# Nanobody mutations against an SCP2 domain

The target was an SCP2 sterol-binding domain-containing protein from Pseudomonadota.

Target sequence: MSPRELLHQLPSVFNKVAAGPLRCTIQFIASESAYVTVADGTCTVCDGTAPDADLVVTLSDKYLVELLKGKLNPAIGLMLRKLKAEGNLDLGMSLTSLFDFSKL

Starting nanobody, numbered sequentially along the chain: DVQLVESGGGLVQPGGSLRLSCAASGDTFSISLMGWYRQAPGKQRELVATISRLGNTQYADSVKGRFTISRDNAKNTVYLQMNSLRPEDTAVYYCNAIRSRGRGPSEHYWGQGTLVTVSS

The predicted pose of the binder on its target:
Amino acid sequence: MSPRELLHQLPSVFNKVAAGPLRCTIQFIASESAYVTVADGTCTVCDGTAPDADLVVTLSDKYLVELLKGKLNPAIGLMLRKLKAEGNLDLGMSLTSLFDFSKL
Amino acid sequence: DVQLVESGGGLVQPGGSLRLSCAASGDTFSISLMGWYRQAPGKQRELVATISRLGNTQYADSVKGRFTISRDNAKNTVYLQMNSLRPEDTAVYYCNAIRSRGRGPSEHYWGQGTLVTVSS
């Protein structure tokens, strides 16, 4: 399954209780880009580039698949330079609370 | 800029304990993630533990249950409590911090290291 196809499955593993009133947009940049929008207890995914992202994560397709399958923790990825991040890094550290990557 | 200063290293017997400190100074408000690495003689540097601003922690499997990372926000200091030390824990321990710039890539900062020797 491609990283883009995995990204589009994020709504199926979204934890709306953990998200609460959170409103944010997270941009993923790999060979194909997509962004995730969380708002009003829902999660949607769109291909391409968001007009206004709170966090931009750049990584190879390999590491994006590992991240989405729970094989790469976001903090570990950032520390080991397996991903680059720009913007709200605290939001990046919350990814494993917002999504249950063990189910992908 | 951010400056990191490690302390607390030394010589300890197997089974003993040490507490490492990493004091951050400078633009510390923007630090989102801190951690400890270690490098043993002849080995590659390895990640030991991390702690986020939110308090989320991660540990290498080799230290789980023996080491605890913690932070003191008032002092901008991160600690590594090392218990049940083994000769294999002998290494130079380095503090690392990741600073958010808001816009632009995050920045990594390193301390100069503190030596821990576990030997009878």

All structures and binding outcomes here are predictions, with no affinity measurements behind them.

Design 1. I98F replaced a CDR3 isoleucine that lay against the target's Leu78 and Met79. The calculation strongly disfavored it, and no reliable complex emerged. Phenylalanine is also hydrophobic, but its rigid ring may have been hard to accommodate with the rest of the nanobody unchanged.

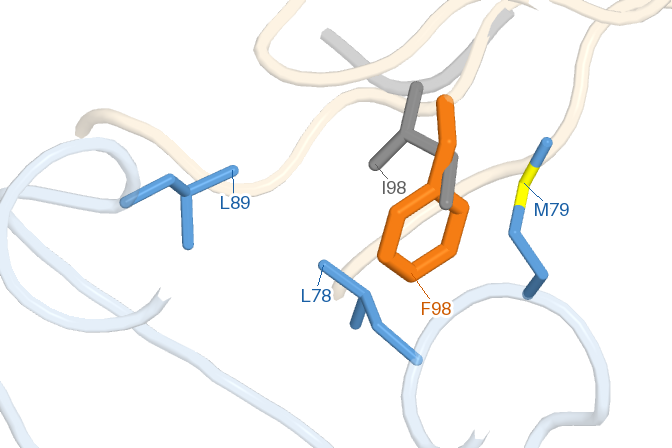
I98F overlaid on the earlier pose near target Leu78, Met79 and Leu89, with the old side chain gray, the new one orange and target residues blue. Only one of the repeated predictions is pictured each time, with dashes for its possible hydrogen bonds; some don't hold up in repeat predictions, and the text doesn't count them.

Design 2. In N56D+S100L+S106G, all three original residues hydrogen-bonded to the target's backbone: Asn56 in CDR2 at Met93, and Ser100 and Ser106 in CDR3 at Gly87 and Ala85. Ser100 also touched target Leu89. Predicted binding was far worse, with no dependable pose. Leucine lacks serine's hydroxyl, aspartate lacks asparagine's side-chain donor and glycine loosens a loop, so any of the three could have contributed.

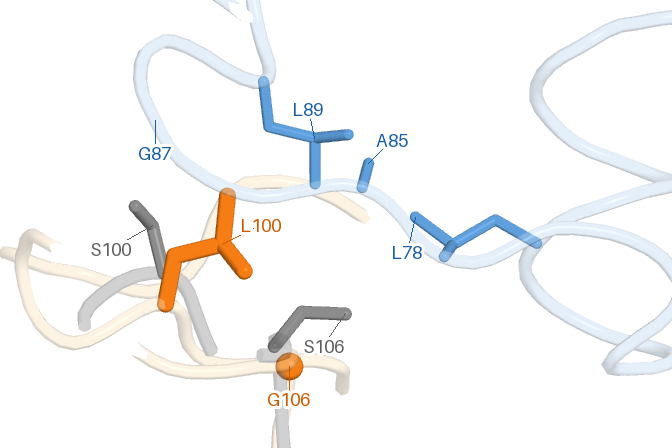
S100L and S106G with target Leu78, Ala85, Gly87 and Leu89.

Design 3. L33F enlarged a CDR1 leucine nestled among target Ala75, Met79 and Met93. The modelled interface deteriorated sharply, and the nanobody could not be placed with confidence. Leucine probably filled this hydrophobic space already, leaving little room for a ring.

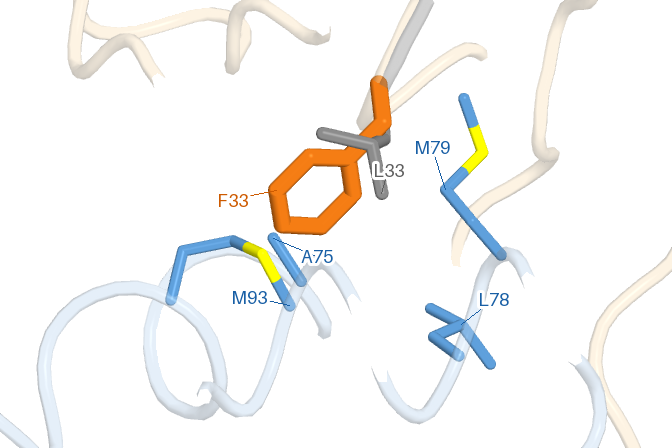
L33F overlaid on the earlier pose, with target Ala75, Leu78, Met79 and Met93.

Design 4. L54H+Q58D+H108Q spanned two loops. In CDR2, Leu54 grazed target Asp90 and Ser94, and Gln58 rested on target Asn73 and Ile76; in CDR3, His108 met target Met79 and Arg81. The combination was heavily disfavored by the calculation and gave no convincing complex. A short, charged aspartate seems a poor partner for Ile76, though its effect was not isolated.

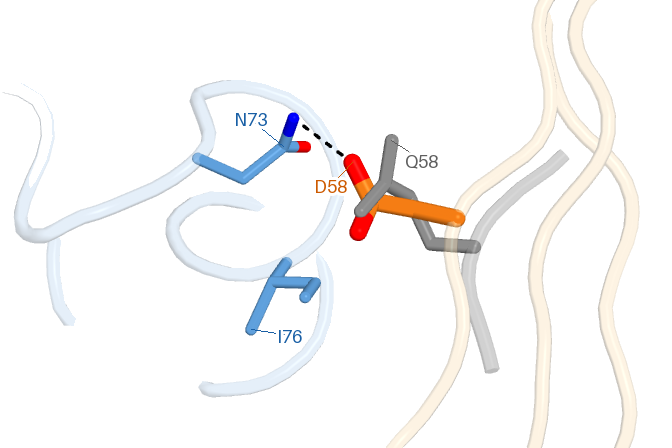
Q58D with target Asn73 and Ile76.

Design 5. L33F+R99W+G104E altered the leucine contacting target Ala75, Met79 and Met93, along with two CDR3 residues. Arg99 only brushed target Leu89, while the backbone of Gly104 hydrogen-bonded to target Glu86. This design was predicted to bind much worse, and its placement was uncertain. L33F had been enough to do that alone, so little could be learned about the other two mutations.

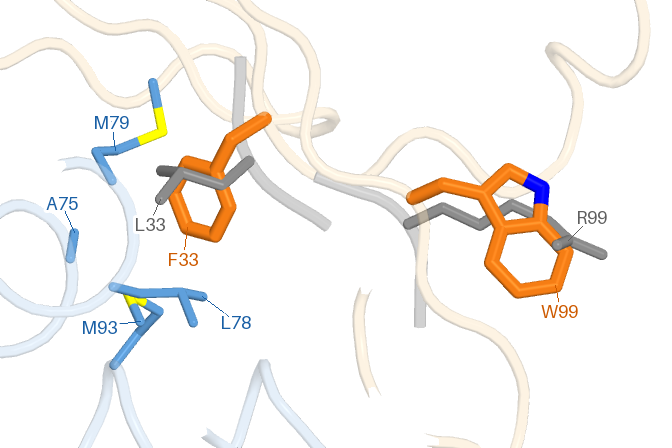
L33F and R99W with target Ala75, Leu78, Met79 and Met93.

Design 6. R103N exchanged a CDR3 arginine that made only glancing contact with target Glu86. The calculation disfavored the change. Asn103 stayed just as marginal, and the nanobody's Ser106 even gained a hydrogen bond to the backbone of target Ala85. These contacts did not explain the result, although losing a positive charge near acidic target residues may have mattered.

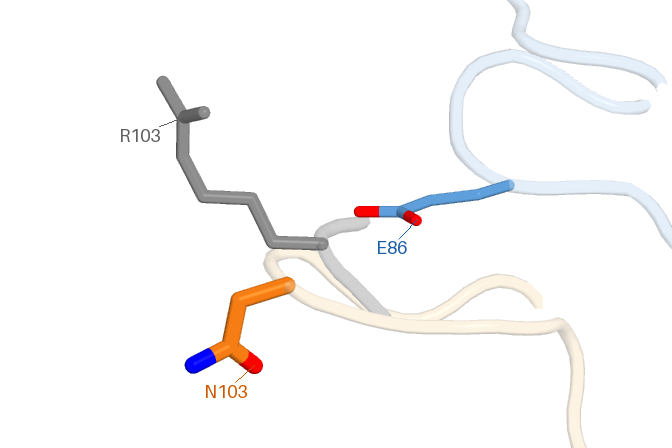
R103N with target Glu86.

Design 7. S32N+L54E+G102N changed one residue in each CDR. Ser32 touched target Leu89, Leu54 skimmed target Asp90 and Ser94, and Gly102 shared a backbone hydrogen bond with target Gly87. The modelled interface deteriorated. Asn32 kept the Leu89 contact and added a hydrogen bond to Asp90, but Glu54 brought a negative charge close to that same aspartate. Asn102 had no stable contact, and the nanobody's Ser100 also lost its bond to Gly87. Repulsion and a less well anchored CDR3 plausibly outweighed the new bond.

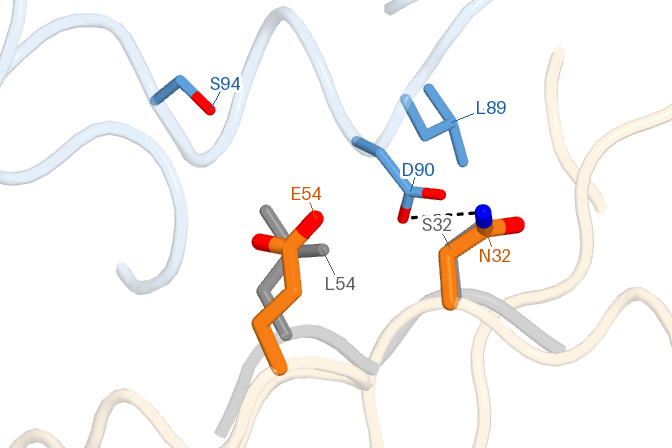
S32N and L54E with target Leu89, Asp90 and Ser94.

Design 8. S32D+R99K+G104I replaced the serine against target Leu89, the arginine at that leucine's fringe, and the glycine bonded to target Glu86. Binding was predicted to be far poorer, and no trustworthy pose was found. Aspartate beside the target's Leu89 and Asp90 could have been unwelcome, and a β-branched isoleucine could have strained CDR3, but the two explanations could not be separated.

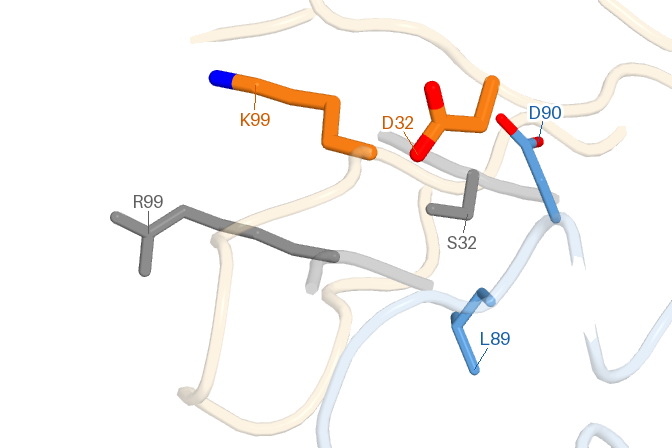
S32D and R99K with target Leu89 and Asp90.

Design 9. L33F+I98P+S100D involved both nanobody residues 33 and 98, which lay against target Met79 and its neighbors, plus the serine contacting target Gly87 and Leu89. The calculation came out strongly against it, leaving the binding mode unresolved. L33F could again account for this, although proline also removes a backbone donor and aspartate cannot donate a hydrogen bond as serine does.

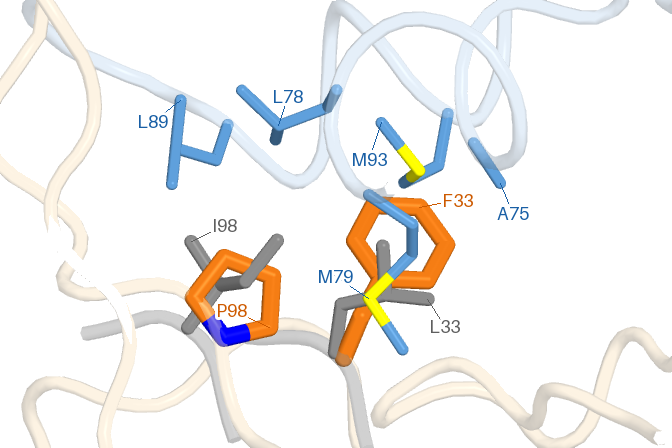
L33F and I98P overlaid on the earlier pose, with target Ala75, Leu78, Met79, Leu89 and Met93.

Design 10. M34I+R53S+S106W also reached all three CDRs. Met34 was at the edge of target Met79, Arg53 lay against target Asp90 in a salt bridge, and Ser106 paired with the backbone of target Ala85. The modelled interface deteriorated severely, with no credible arrangement of the two proteins. Serine could not preserve the salt bridge, and tryptophan may have been too bulky where the backbones met.

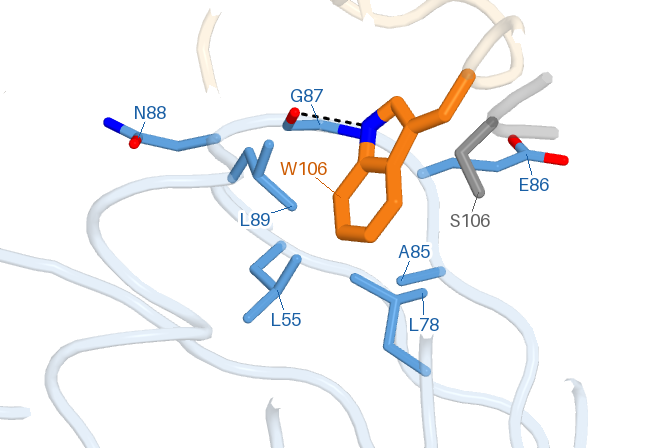
S106W with target Leu78, Ala85, Glu86, Gly87 and Leu89.

Design 11. Q58R substituted the CDR2 glutamine resting on target Asn73 and Ile76. The result was much worse predicted binding and no reliable pose. Together with the aspartate in design 4, this suggested that the site prefers a neutral side chain of moderate length, although only arginine was tested alone.

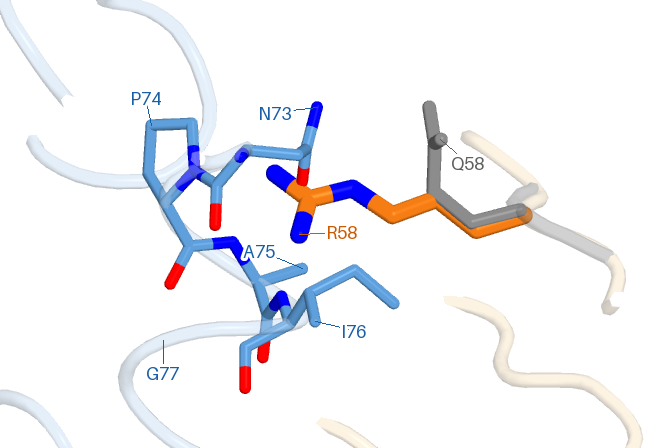
Q58R overlaid on the earlier pose, with target Asn73, Pro74, Ala75, Ile76 and Gly77.

Design 12. S32A removed the hydroxyl from the CDR1 serine touching target Leu89. The calculation favored it, and it replaced the starting nanobody as the best design so far. Ala32 kept the same contact. A small nonpolar group probably suited the leucine better than a hydroxyl, which is costly to shield from water without a bonding partner.

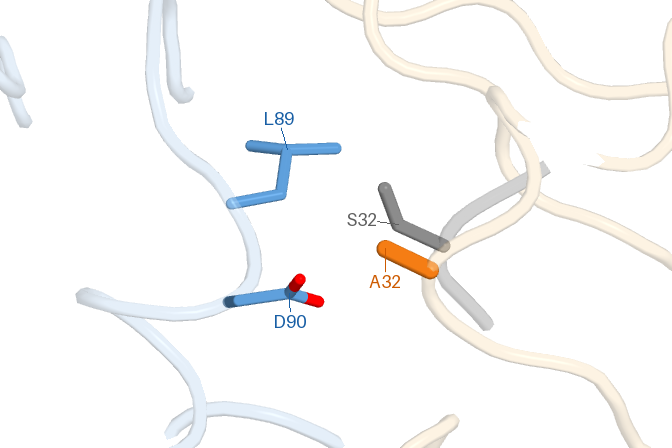
S32A with target Leu89 and Asp90.

Design 13. M34V+I98F+H108E was made on top of S32A. Met34 scarcely reached target Met79, Ile98 contacted target Leu78 and Met79, and His108 lay against target Met79 and Arg81. The modelled interface improved, and all three mutations were carried forward. Glu108 formed a salt bridge with Arg81, Phe98 kept both hydrophobic contacts, and Val34 remained peripheral. The nanobody's Leu33 gained contact with target Leu78 and its Ser100 bonded to the backbone of target Leu89, while its Leu47 and Asn96 lost contact with target Ile76 and Met79, respectively. Since I98F alone had been strongly disfavored, the ring evidently depended on its context. The salt bridge or a smaller neighbor may have helped, but no single mutation could be credited.

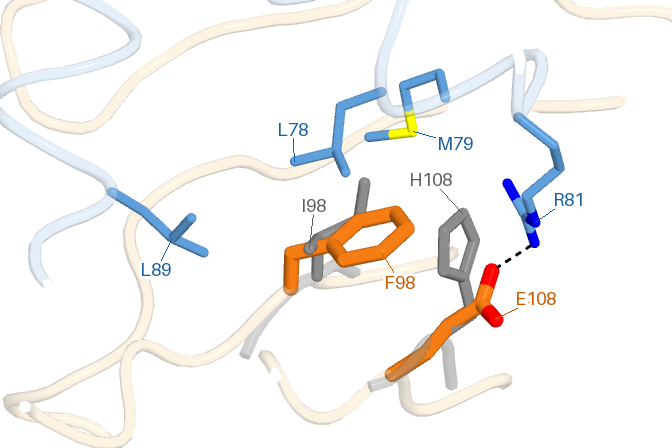
I98F and H108E with target Leu78, Met79, Arg81 and Leu89.

Design 14. R99L+G104L+S106A lay entirely within CDR3. In the best design so far, Arg99 brushed target Leu89, Gly104 grazed target Glu86 and Gly87, and Ser106 bonded to the backbone of target Ala85 while touching Leu89. This design was predicted to bind better and became the best design so far. Leu104 and Ala106 made backbone-to-backbone hydrogen bonds with Gly87 and Ala85, Ala106 still touched Leu89, and Leu99 stayed marginal. The nanobody's Pro105 settled against Glu86, and its Leu54 took over from Arg53 in packing against target Asp90. The three mutations together may have steadied the loop along the target's backbone.

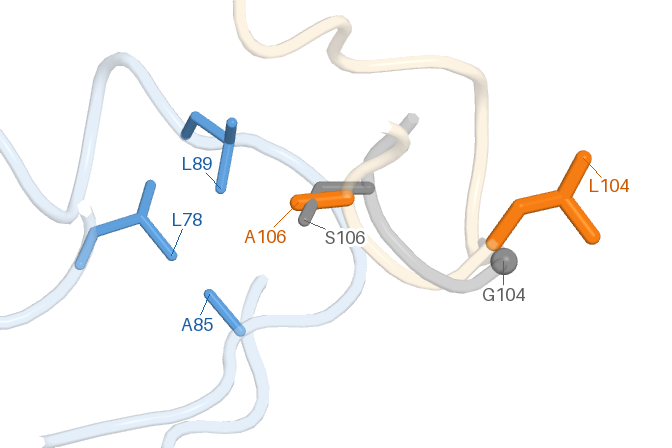
S106A and G104L with target Leu78, Ala85 and Leu89.

Design 15. S100G removed the CDR3 side chain that hydrogen-bonded to the backbone of target Gly87 and Leu89 and also leaned on that leucine. Predicted binding worsened. Gly100 hardly reached either residue, and packing against target Asp90 passed from the nanobody's Leu54 back to Arg53. The hydroxyl here had bonding partners, unlike the one at position 32, which probably explains why removing it was costly.

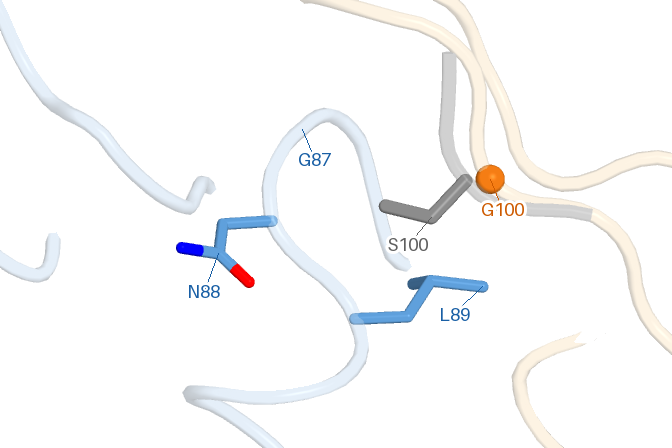
S100G with target Gly87, Asn88 and Leu89.

Design 16. L54H+F98K+S100V replaced the leucine against target Asp90, the phenylalanine on target Leu78 and Met79, and the serine bonded to target Gly87 and Leu89. It was strongly disfavored by the calculation, which produced no well-defined complex. Lysine would put a charge on a hydrophobic patch and valine has no hydroxyl, so there were at least two plausible causes.

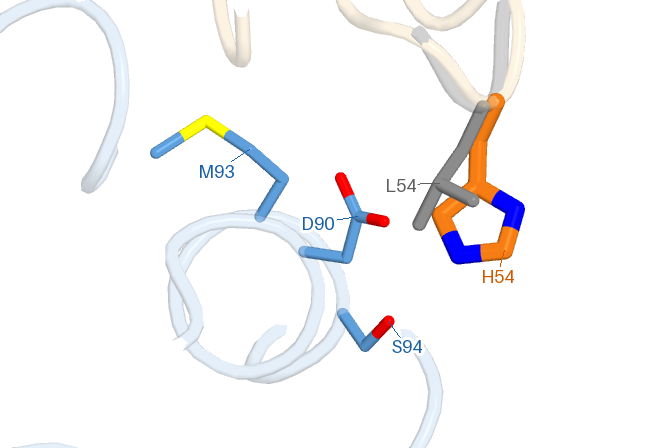
L54H overlaid on the earlier pose, with target Asp90, Met93 and Ser94.

Design 17. E108W exchanged the CDR3 glutamate that formed a salt bridge with target Arg81. The modelled interface deteriorated greatly. Trp108 lay against target Leu78, Met79 and Arg81, but the charge pair was gone and the nanobody's Phe98 shifted from Met79 to target Leu89. The backbone bond with target Gly87 moved from Leu104 to Gly102, Leu47 regained target Ile76, and Arg103 lost a salt bridge it had by then formed with target Asp54. The new packing apparently could not repay two lost salt bridges and a rearranged loop.

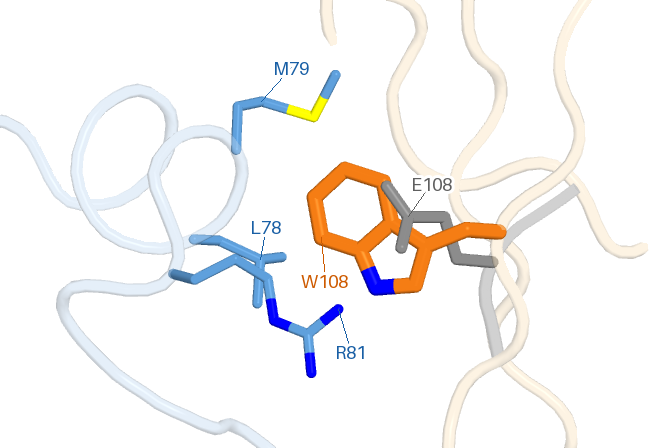
E108W with target Leu78, Met79 and Arg81.

Design 18. L54F+N56G+L104G changed the CDR2 leucine against target Asp90, the nearby asparagine that now only skimmed target Met93, and the CDR3 leucine whose backbone bonded to target Gly87. It was predicted to bind worse than the best design so far. Phe54 still met Asp90, joined by the nanobody's Arg53, and Gly104 kept the backbone bond. However, Gly56 had no lasting contact and Arg103 lost its salt bridge to target Asp54. Two added glycines may have made the loops too flexible, though neither was tested separately.

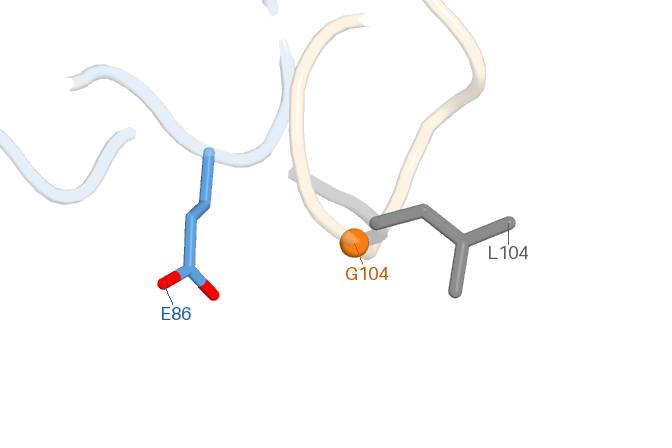
L104G with target Glu86.

Design 14 was the best overall, carrying S32A+M34V+I98F+R99L+G104L+S106A+H108E. It had a confidently modelled interface and was predicted to bind far better than the starting nanobody.

Final sequence: DVQLVESGGGLVQPGGSLRLSCAASGDTFSIALVGWYRQAPGKQRELVATISRLGNTQYADSVKGRFTISRDNAKNTVYLQMNSLRPEDTAVYYCNAFLSRGRLPAEEYWGQGTLVTVSS

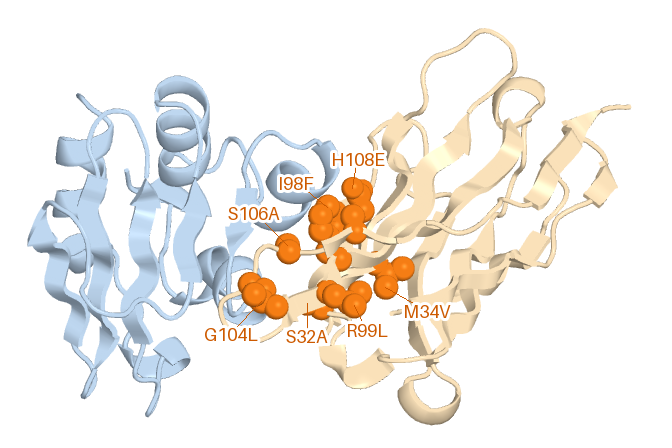
The final complex, with the target pale blue, the nanobody pale orange and side chains that differ from the start as orange spheres.

The predictions favor a binder that fits closely around the hydrophobic helical surface at target Met79. The nanobody's Leu33, Tyr37, Leu47, Thr50 and Phe98 surrounded that methionine, with Tyr37 also bonding to its backbone. Leucine is preferred to phenylalanine at position 33, while phenylalanine at 98 was favored only alongside other mutations. Neutral Gln58 suits target Asn73 and Ile76, and the small, nonpolar Ala32 suits target Leu89.

Along target residues 85 to 89, the calculations favor hydrogen bonds to the backbone, supplied by the nanobody's Ser100 hydroxyl and the main chain of Leu104 and Ala106. Around this core they favor complementary charges: the nanobody's Arg53 with target Asp90, its Arg103 with target Asp52 and Asp54, and its Glu108 with target Arg81.

The single mutations argue against a bulky ring at nanobody position 33 or 108, arginine at 58, and removal of the hydroxyl at 100 or the charge at 103. Acidic side chains near target Asp90 and extra glycines in the binding loops also look best avoided, although that evidence came mostly from combined mutations.